Client: A tryptophan sits in a loop at the binding site of my target, a DinB superfamily protein from Planctomycetota.

The target sequence is: MPKLRRLKLESLDQVIDEVTRLRDHPYSRGGQWNLSQLCEHLTGTMRIGLDGSVKPFPWLLRATLGNLMFWLFASRVVRGVNGMKTLPQLEPAPSEADDPEAIERCLSTLREARDRREPLPPYPFTTSITNDRWRQMMVVHSQHHLEFLKPIAG

My starting minibinder, with 66 residues, is: DEDDEDEDLMYNLLQLFKKLASKDGVDVDDDPAMLFLQDQLGNTNLSPEEAAEAERERRRRARRRQ

Modelled complex:
């Protein structure tokens, strides 16, 4: 496993701040994605939650193990599992250099997620999701990925 | 290590979820919700070599705990 820095981001504003810091300063990476690829991934993840574009599991699975796993991860009781697969549409395109447009789309989506007041559509693996709980999940998920990028000259 | 124990707990819960989902007819290898769940609870940013090493580490820890 690559050696990762540890973060504790507590809000989407802090996620925005960290993405901005990595945009504006040199960084090294411990994983396969550069900042713009990571941003494409985070944007796609947030869009699924905002738009409800993935069909949920049957209710009983969501109500039992789904809710448990969601709570454990979103509350930082447990850390994520390394080396998991993702949806093909969440796999960022190959890239040799940061794409500023992808970074700005991610920042715009983070602000939308931060500011959303409307109820969210059903989430794929939990039975009940509030905007605050979803934002908490997005913070922890984003933090998990951002730990792979280390600012240089800190 | 506490981080290793946390990863192993989540990994085992995920494997149980997959088993139950398969019994409900979910294609656990290709279902979009399953892949999204793994993305949300996991780290997908590793190279194939790093992902293989993570799996070997989990297997090694499982053997040591028996």
């Amino acid at each position: 496993m690559p050696k990762l820095r540890r973060l504790k981001l507590e809000s989407l504003d802090q996620v925005i701040d960290e993405v901005t810091r990595l945009r504006d300063h040199p960084y090294s990476r411990g994983g396969q994605w550069n900042l713009s690829q990571l941003c494409e991934h985070l944007t796609g993840t947030m869009r699924i939650g905002l738009d409800g574009s993935v069909k949920p599991f049957p209710w009983l699975l969501r109500a039992t193990l789904g809710n448990l796993m969601f709570w454990l991860f979103a509350s930082r009781v447990v850390r994520g599992v390394n080396g998991m697969k993702t949806l093909p549409q969440l796999e960022p395109a190959p890239s040799e250099a940061d794409d500023p447009e992808a970074i700005e789309r991610c920042l715009s989506t983070l602000r939308e997620a931060r500011d959303r007041r409307e109820p969210l559509p059903p989430y794929p693996f939990t039975t009940s999701i509030t905007n605050d709980r979803w934002r908490q999940m997005m913070v922890v998920h984003s933090q998990h990925h951002l730990e792979f990028l280390k600012p240089i000259a800190g | 290590d506490e981080d290793d124990e946390d990863e192993d707990l989540m990994y085992n819960l995920l494997q149980l979820f997959k088993k139950l989902a398969s019994k409900d007819g979910v294609d656990v290898d290709d279902d979009p919700a399953m892949l999204f769940l793994q993305d949300q609870l996991g780290n997908t940013n590793l190279s194939p070599e790093e992902a293989a090493e993570a799996e070997r580490e989990r297997r090694r820890r499982a053997r040591r705990r028996q």

Consultant: That is target W33, which meets the loop after the binder's second helix. Nothing here is assayed: the structures and all effects on binding are a model's predictions. Each mutant of the binder is compared with the parent sequence, the best so far.

Client: In helix 1, D3 forms a salt bridge with target R6, and D6 rests on target V78. What's D3S+D6M likely to do to binding?

Consultant: Likely enhance it, so this becomes the parent sequence. S3 gives up the bridge, while M6 stays on V78. Methionine plausibly suits that greasy neighbour better than aspartate does, though neither mutation is isolated.

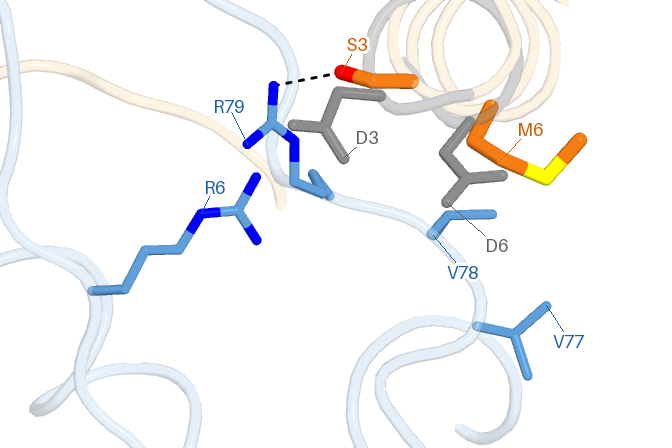
D3S+D6M is shown with target R6, V78 and R79, with old side chains gray, new ones orange and target residues blue. The close-ups each come from a single predicted structure, whose polar contacts are dashed; some don't hold up in repeat predictions, and the text doesn't count them.

Client: S3 grazes target R79. Loop residue N45 lies against target W33 and F148 and hydrogen-bonds to the Q32 and W33 backbone. How does S3E+N45Q change predicted affinity?

Consultant: Probably leaves it unchanged, so the parent sequence stays. E3 restores the R6 bridge. Q45 trades some backbone bonding for bonds to target H145, perhaps an even exchange.

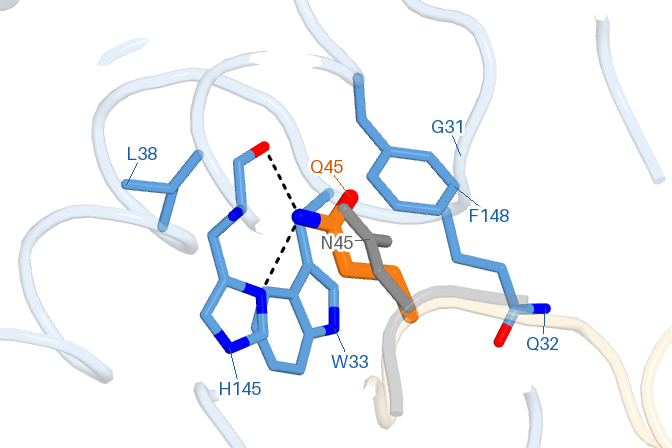
N45Q is shown with target Q32, W33, H145 and F148.

Client: Q38, in helix 2, leans on target M84. Does Q38E leave binding unchanged?

Consultant: No, predicted binding goes up, and E38 is carried forward. It keeps M84, adds contact with target K85 and hydrogen-bonds to that lysine's backbone. A negative charge probably suits the positive neighbour.

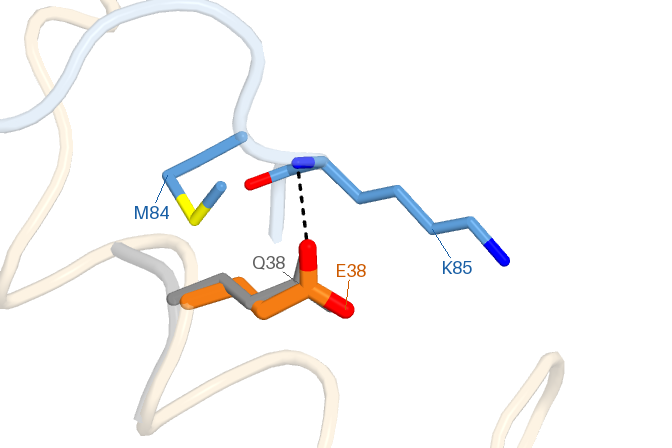
Q38E is shown with target M84 and K85.

Client: Loop residue N43 hydrogen-bonds to target G80, V81, N82 and H144. Is N43Y favourable or unfavourable?

Consultant: Unfavourable, by prediction. Tyrosine reaches target M1, R79 and F148 but loses the hydrogen bonds to G80, N82 and H144. A compact amide may fit this polar spot better than a ring.

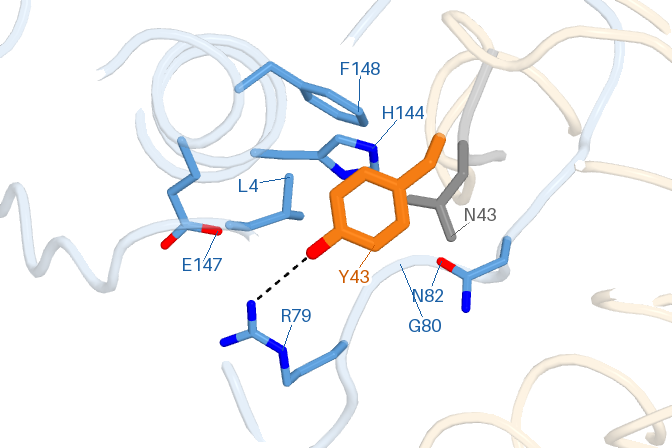
N43Y is shown with target R79, G80, N82 and H144.

Client: L35, in helix 2, touches target K85 and L87; loop residue G42 skims target V81, M84 and H144. Is L35H+G42I expected to bind less well than the parent sequence?

Consultant: No, comparable binding is predicted, and neither mutation is kept. H35 hydrogen-bonds to target Q89 instead, perhaps replacing the lost packing, while I42 only brushes V81.

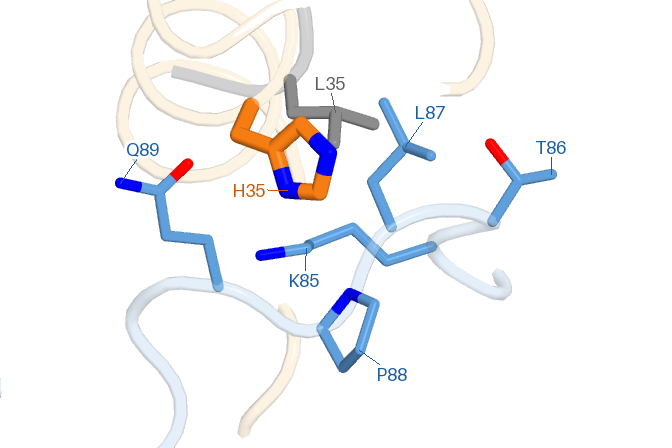
L35H is shown with target K85, L87 and Q89.

Client: F36, in helix 2, nestles among target I48, L87, L90, Y123, P124 and F125, and L37 also touches F125. Is F36G+L37G predicted to strengthen or weaken binding?

Consultant: Predicted to weaken it greatly. Neither glycine holds a steady contact, and the binder shifts position. The mutant probably empties a hydrophobic pocket and loosens the helix, since glycine makes a backbone flexible.

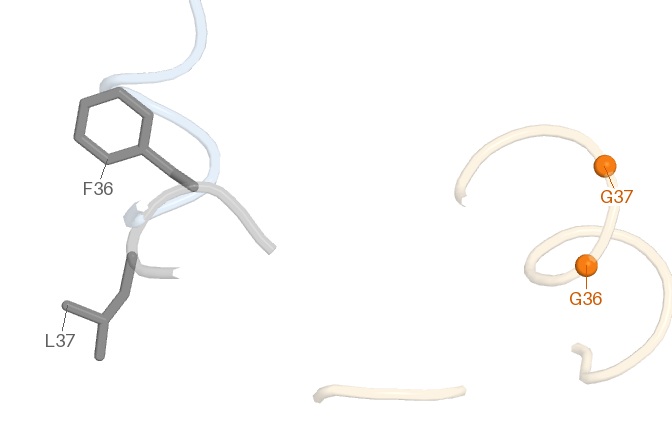
F36G+L37G is shown with the old binder overlaid on the new pose, with no target residue near enough to draw.

Client: With L35 on target K85 and L87, and N45 bonded to the Q32 and W33 backbone, what's L35K+N45R likely to do?

Consultant: Likely diminish predicted binding. K35 makes only glancing contact, and R45 lies on target W33, H145 and F148 without the backbone bonds. Those lost bonds, or a lysine near positive K85, could be responsible.

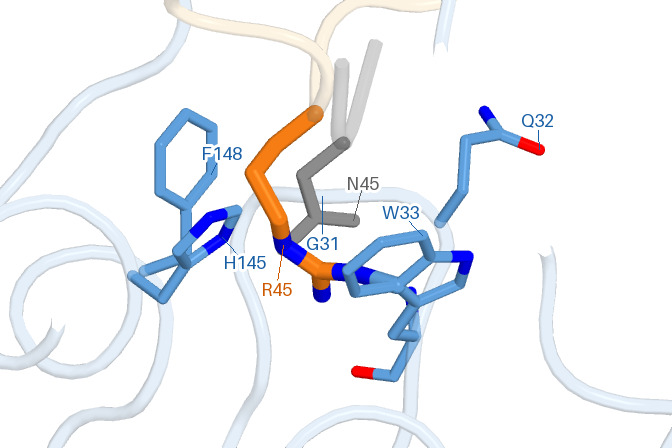
N45R is shown with target Q32, W33, H145 and F148.

Client: M6 now rests on target V77. How does M6L change predicted affinity?

Consultant: Probably not at all, so M6 stays. Leucine touches the same valine, which suggests either hydrophobic side chain serves.

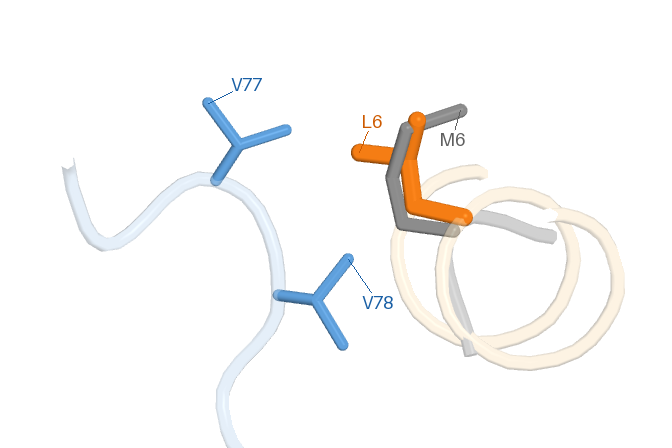
M6L is shown with target V77 and V78.

Client: L13, in helix 1, sits against target L68 and M69. Does L13M leave binding unchanged?

Consultant: No, predicted binding goes down, although methionine keeps both and adds target L72. The local contacts don't explain that; ordering a more flexible side chain may carry a cost.

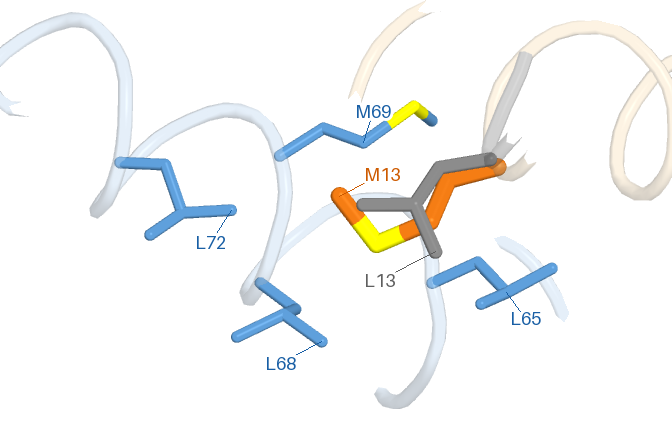
L13M is shown with target L68, M69 and L72.

Client: L16, in helix 1, touches target L65, and F36 fills the pocket by target I48 and Y123. Is L16F+F36Y favourable or unfavourable?

Consultant: It looks unfavourable in the model. F16 still meets L65, while Y36 keeps the pocket and hydrogen-bonds to target Y123 and the T45 backbone. Those bonds may not repay burying a hydroxyl, or F16 may be too bulky.

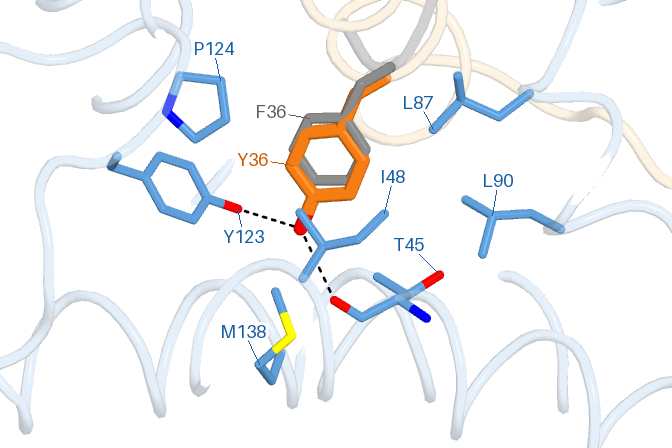
F36Y is shown with target T45, I48, L90 and Y123.

Client: Back to N43 and its bonds to target G80, V81, N82 and H144. Is N43H expected to bind less well than the parent sequence?

Consultant: Yes, the model predicts weaker binding. Histidine retains most of that bonding but loses the bond to the G80 backbone, as tyrosine does. Asparagine's size and geometry seem to matter.

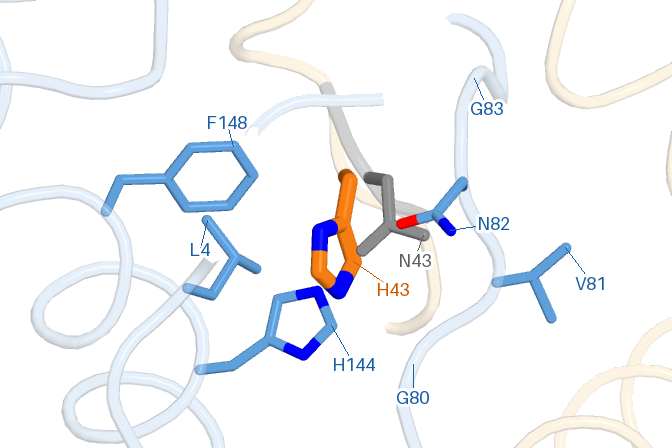
N43H is shown with target G80, N82 and H144.

Client: In helix 1, Y11 touches target V81 and M84, and F17 touches target F57, L61, L65 and M69. A33, in helix 2, also meets F57. Is Y11F+F17Y+A33E predicted to strengthen or weaken binding?

Consultant: It is predicted to weaken it sharply. F11 keeps its partners, Y17 adds target G66, and E33 adds target V54 and K55. A hydroxyl or a charge beside the greasy F57 patch may be costly, but the effects can't be separated.

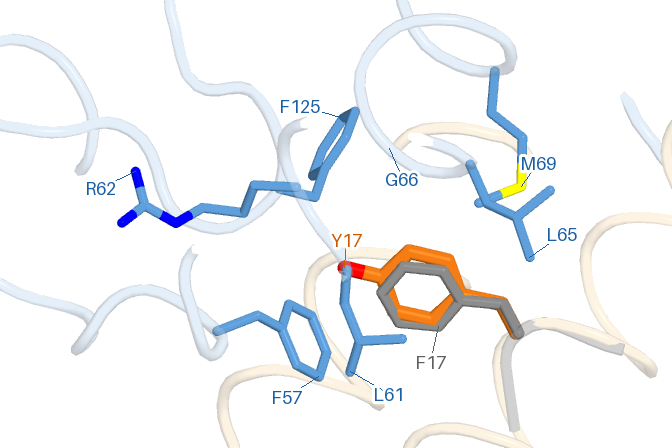
F17Y is shown with target F57, L61, L65, G66 and M69.

Client: S3 now has no steady partner. P32, in helix 2, grazes target V54 and L87, and E50, in helix 3, grazes target P2 and G30. What's S3E+P32K+E50D likely to do?

Consultant: Likely enhance predicted binding, and this becomes the parent sequence. E3 bridges to target R6, and D50 settles on P2. K32 lays its carbon chain on V54 and L87 and hydrogen-bonds to target Q89. Firmer peripheral contacts probably help, though no single mutation can take the credit.

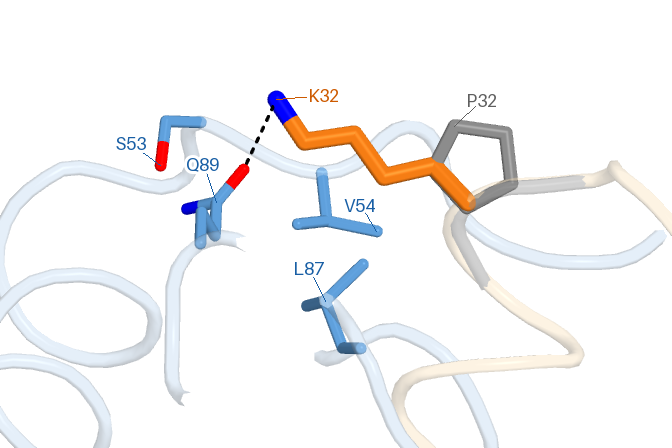
P32K is shown with target V54, L87 and Q89.

Client: F17 lies on the target's F57 patch, loop residue D31 skims F57, and F36 occupies its pocket. How does F17W+D31E+F36V change predicted affinity?

Consultant: Probably lowers it greatly. W17 spreads to target R62, G66 and F125, E31 has no stable contact, and V36 loses target L87, Y123 and P124. Valine likely underfills the pocket, and tryptophan may crowd its patch.

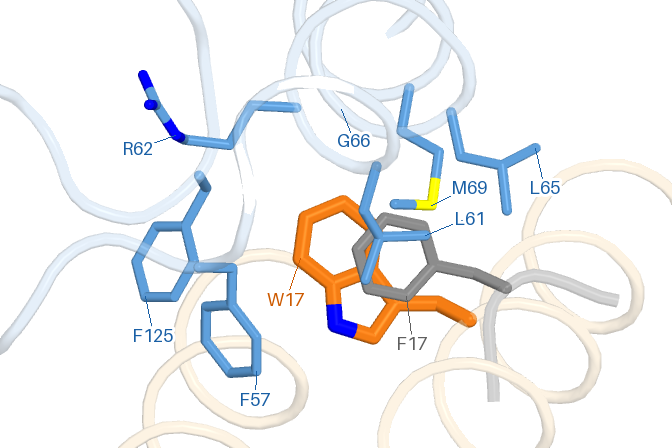
F17W is shown with target F57, R62, M69 and F125.

Client: E3 pairs with target R6, E38 holds target M84 and K85, and L41, in helix 2, presses on target M69 and F73. Does E3D+E38D+L41N leave binding unchanged?

Consultant: No, predicted binding drops steeply. The shorter aspartates lose the R6 bridge and the hold on K85. N41 keeps a backbone bond to target V81 but leaves M69 and F73, probably being too polar for them.

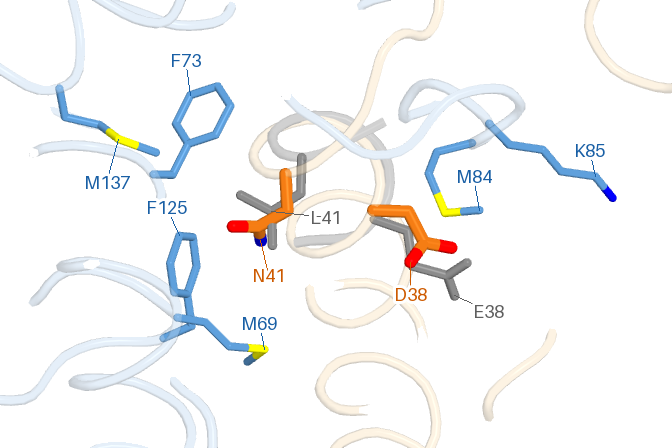
L41N and E38D are shown with target M69, F73, M84 and K85.

Client: A33 touches target F57, and the G42 backbone now hydrogen-bonds to target H144. Is A33I+G42M favourable or unfavourable?

Consultant: Strongly unfavourable, by prediction. I33 adds target V54, while M42 meets target V81 and M84 and loses the H144 bond. Position 42 accepts isoleucine in an earlier mutant, so crowding at 33 is a reasonable suspect, but unproven.

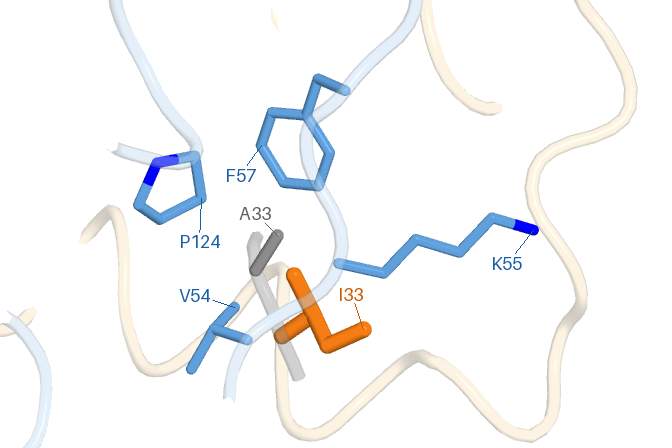
A33I is shown with target V54, K55 and F57.

Client: F36 spans the pocket from target I48 to Y123, and loop residue S47 brushes target Q32. Is F36V+S47L expected to bind less well than the parent sequence?

Consultant: Yes, it is predicted to bind much less well. L47 settles on target G31 and Q32, but V36 reaches only target I48, V54 and F125. Again, valine seems too small.

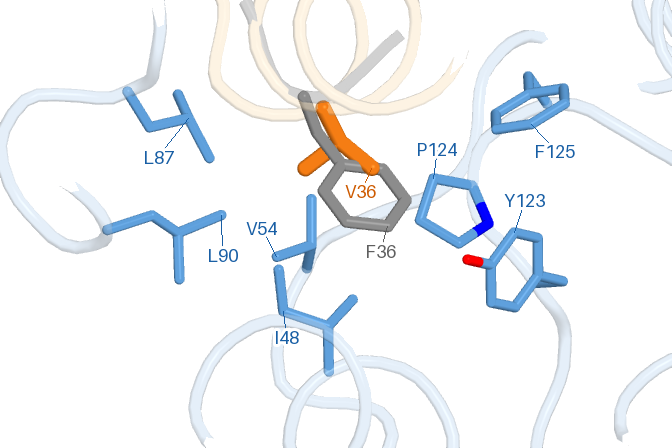
F36V is shown with target I48, V54, Y123 and F125.

Client: Loop residue V26 skims target F57, F36 sits in its pocket, and E38 holds target M84 and K85. Is V26T+F36H+E38R predicted to strengthen or weaken binding?

Consultant: It is predicted to weaken it severely. T26 loses contact, and H36 hydrogen-bonds to target Y123 but leaves L87 and L90. R38 keeps the K85 backbone bond yet puts like charges together. Both the polar ring and the charge reversal could hurt.

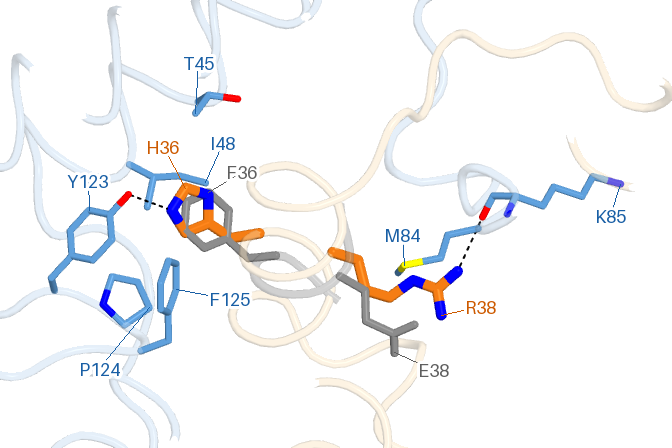
F36H and E38R are shown with target I48, M84, K85 and Y123.

Client: E7, in helix 1, touches target V81 and hydrogen-bonds to target N82. What's E7R likely to do to binding?

Consultant: Likely nothing, so E7 stays. Arginine bonds to the target's G80 backbone instead, suggesting that this loop offers partners for either charge.

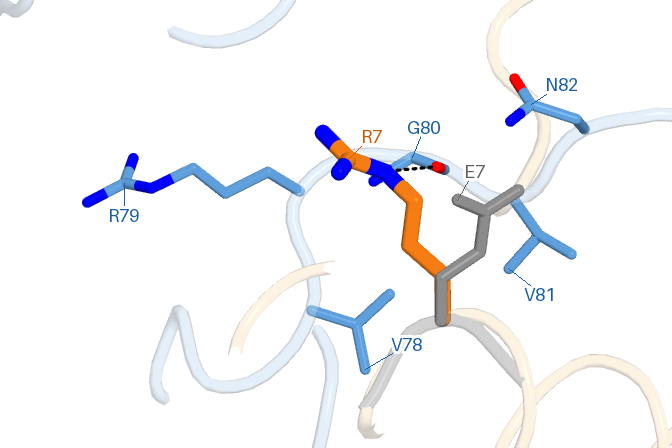
E7R is shown with target G80, V81 and N82.

Client: Which design comes out best overall?

Consultant: The one carrying D3E+D6M+P32K+Q38E+E50D relative to the start. It is predicted to bind far better, with a confidently modelled interface.

Its sequence is: DEEDEMEDLMYNLLQLFKKLASKDGVDVDDDKAMLFLEDQLGNTNLSPEDAAEAERERRRRARRRQ

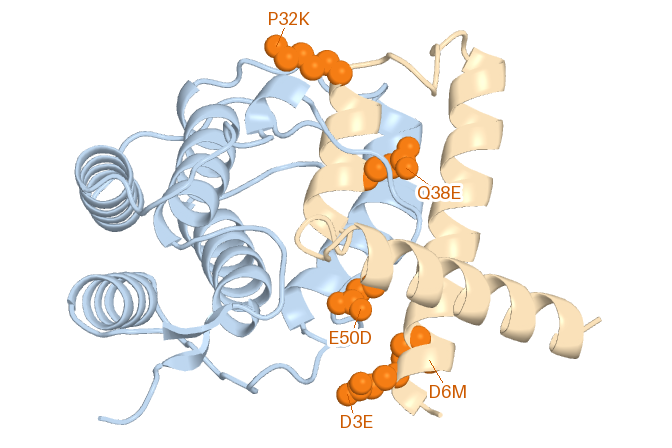
The final complex is shown with the target pale blue, the binder pale orange and side chains that differ from the start as orange spheres.

Client: So what does this target want from a binder?

Consultant: The predictions favor a hydrophobic core: F36 in the pocket lined by target I48, L90, Y123 and F125, F17 and a small A33 by target F57, and L13 and L41 on target M69. Apart from L13, that rests on combined mutations, but every mutant replacing F36 fares worse.

Around the core, they favor binder N43 against the target's G80 to N82 stretch, an amide at 45 by target W33, and glutamate at 38 beside target K85. Methionine or leucine serves at 6, and E3, K32 and D50 help as a set. Positions 7 and 35 allow some variation.

They argue against rings at 43, smaller or more polar residues at 36, and probably extra bulk or polarity near target F57. Added contacts alone often bring no predicted gain; the side chain's size and polarity need to match its place.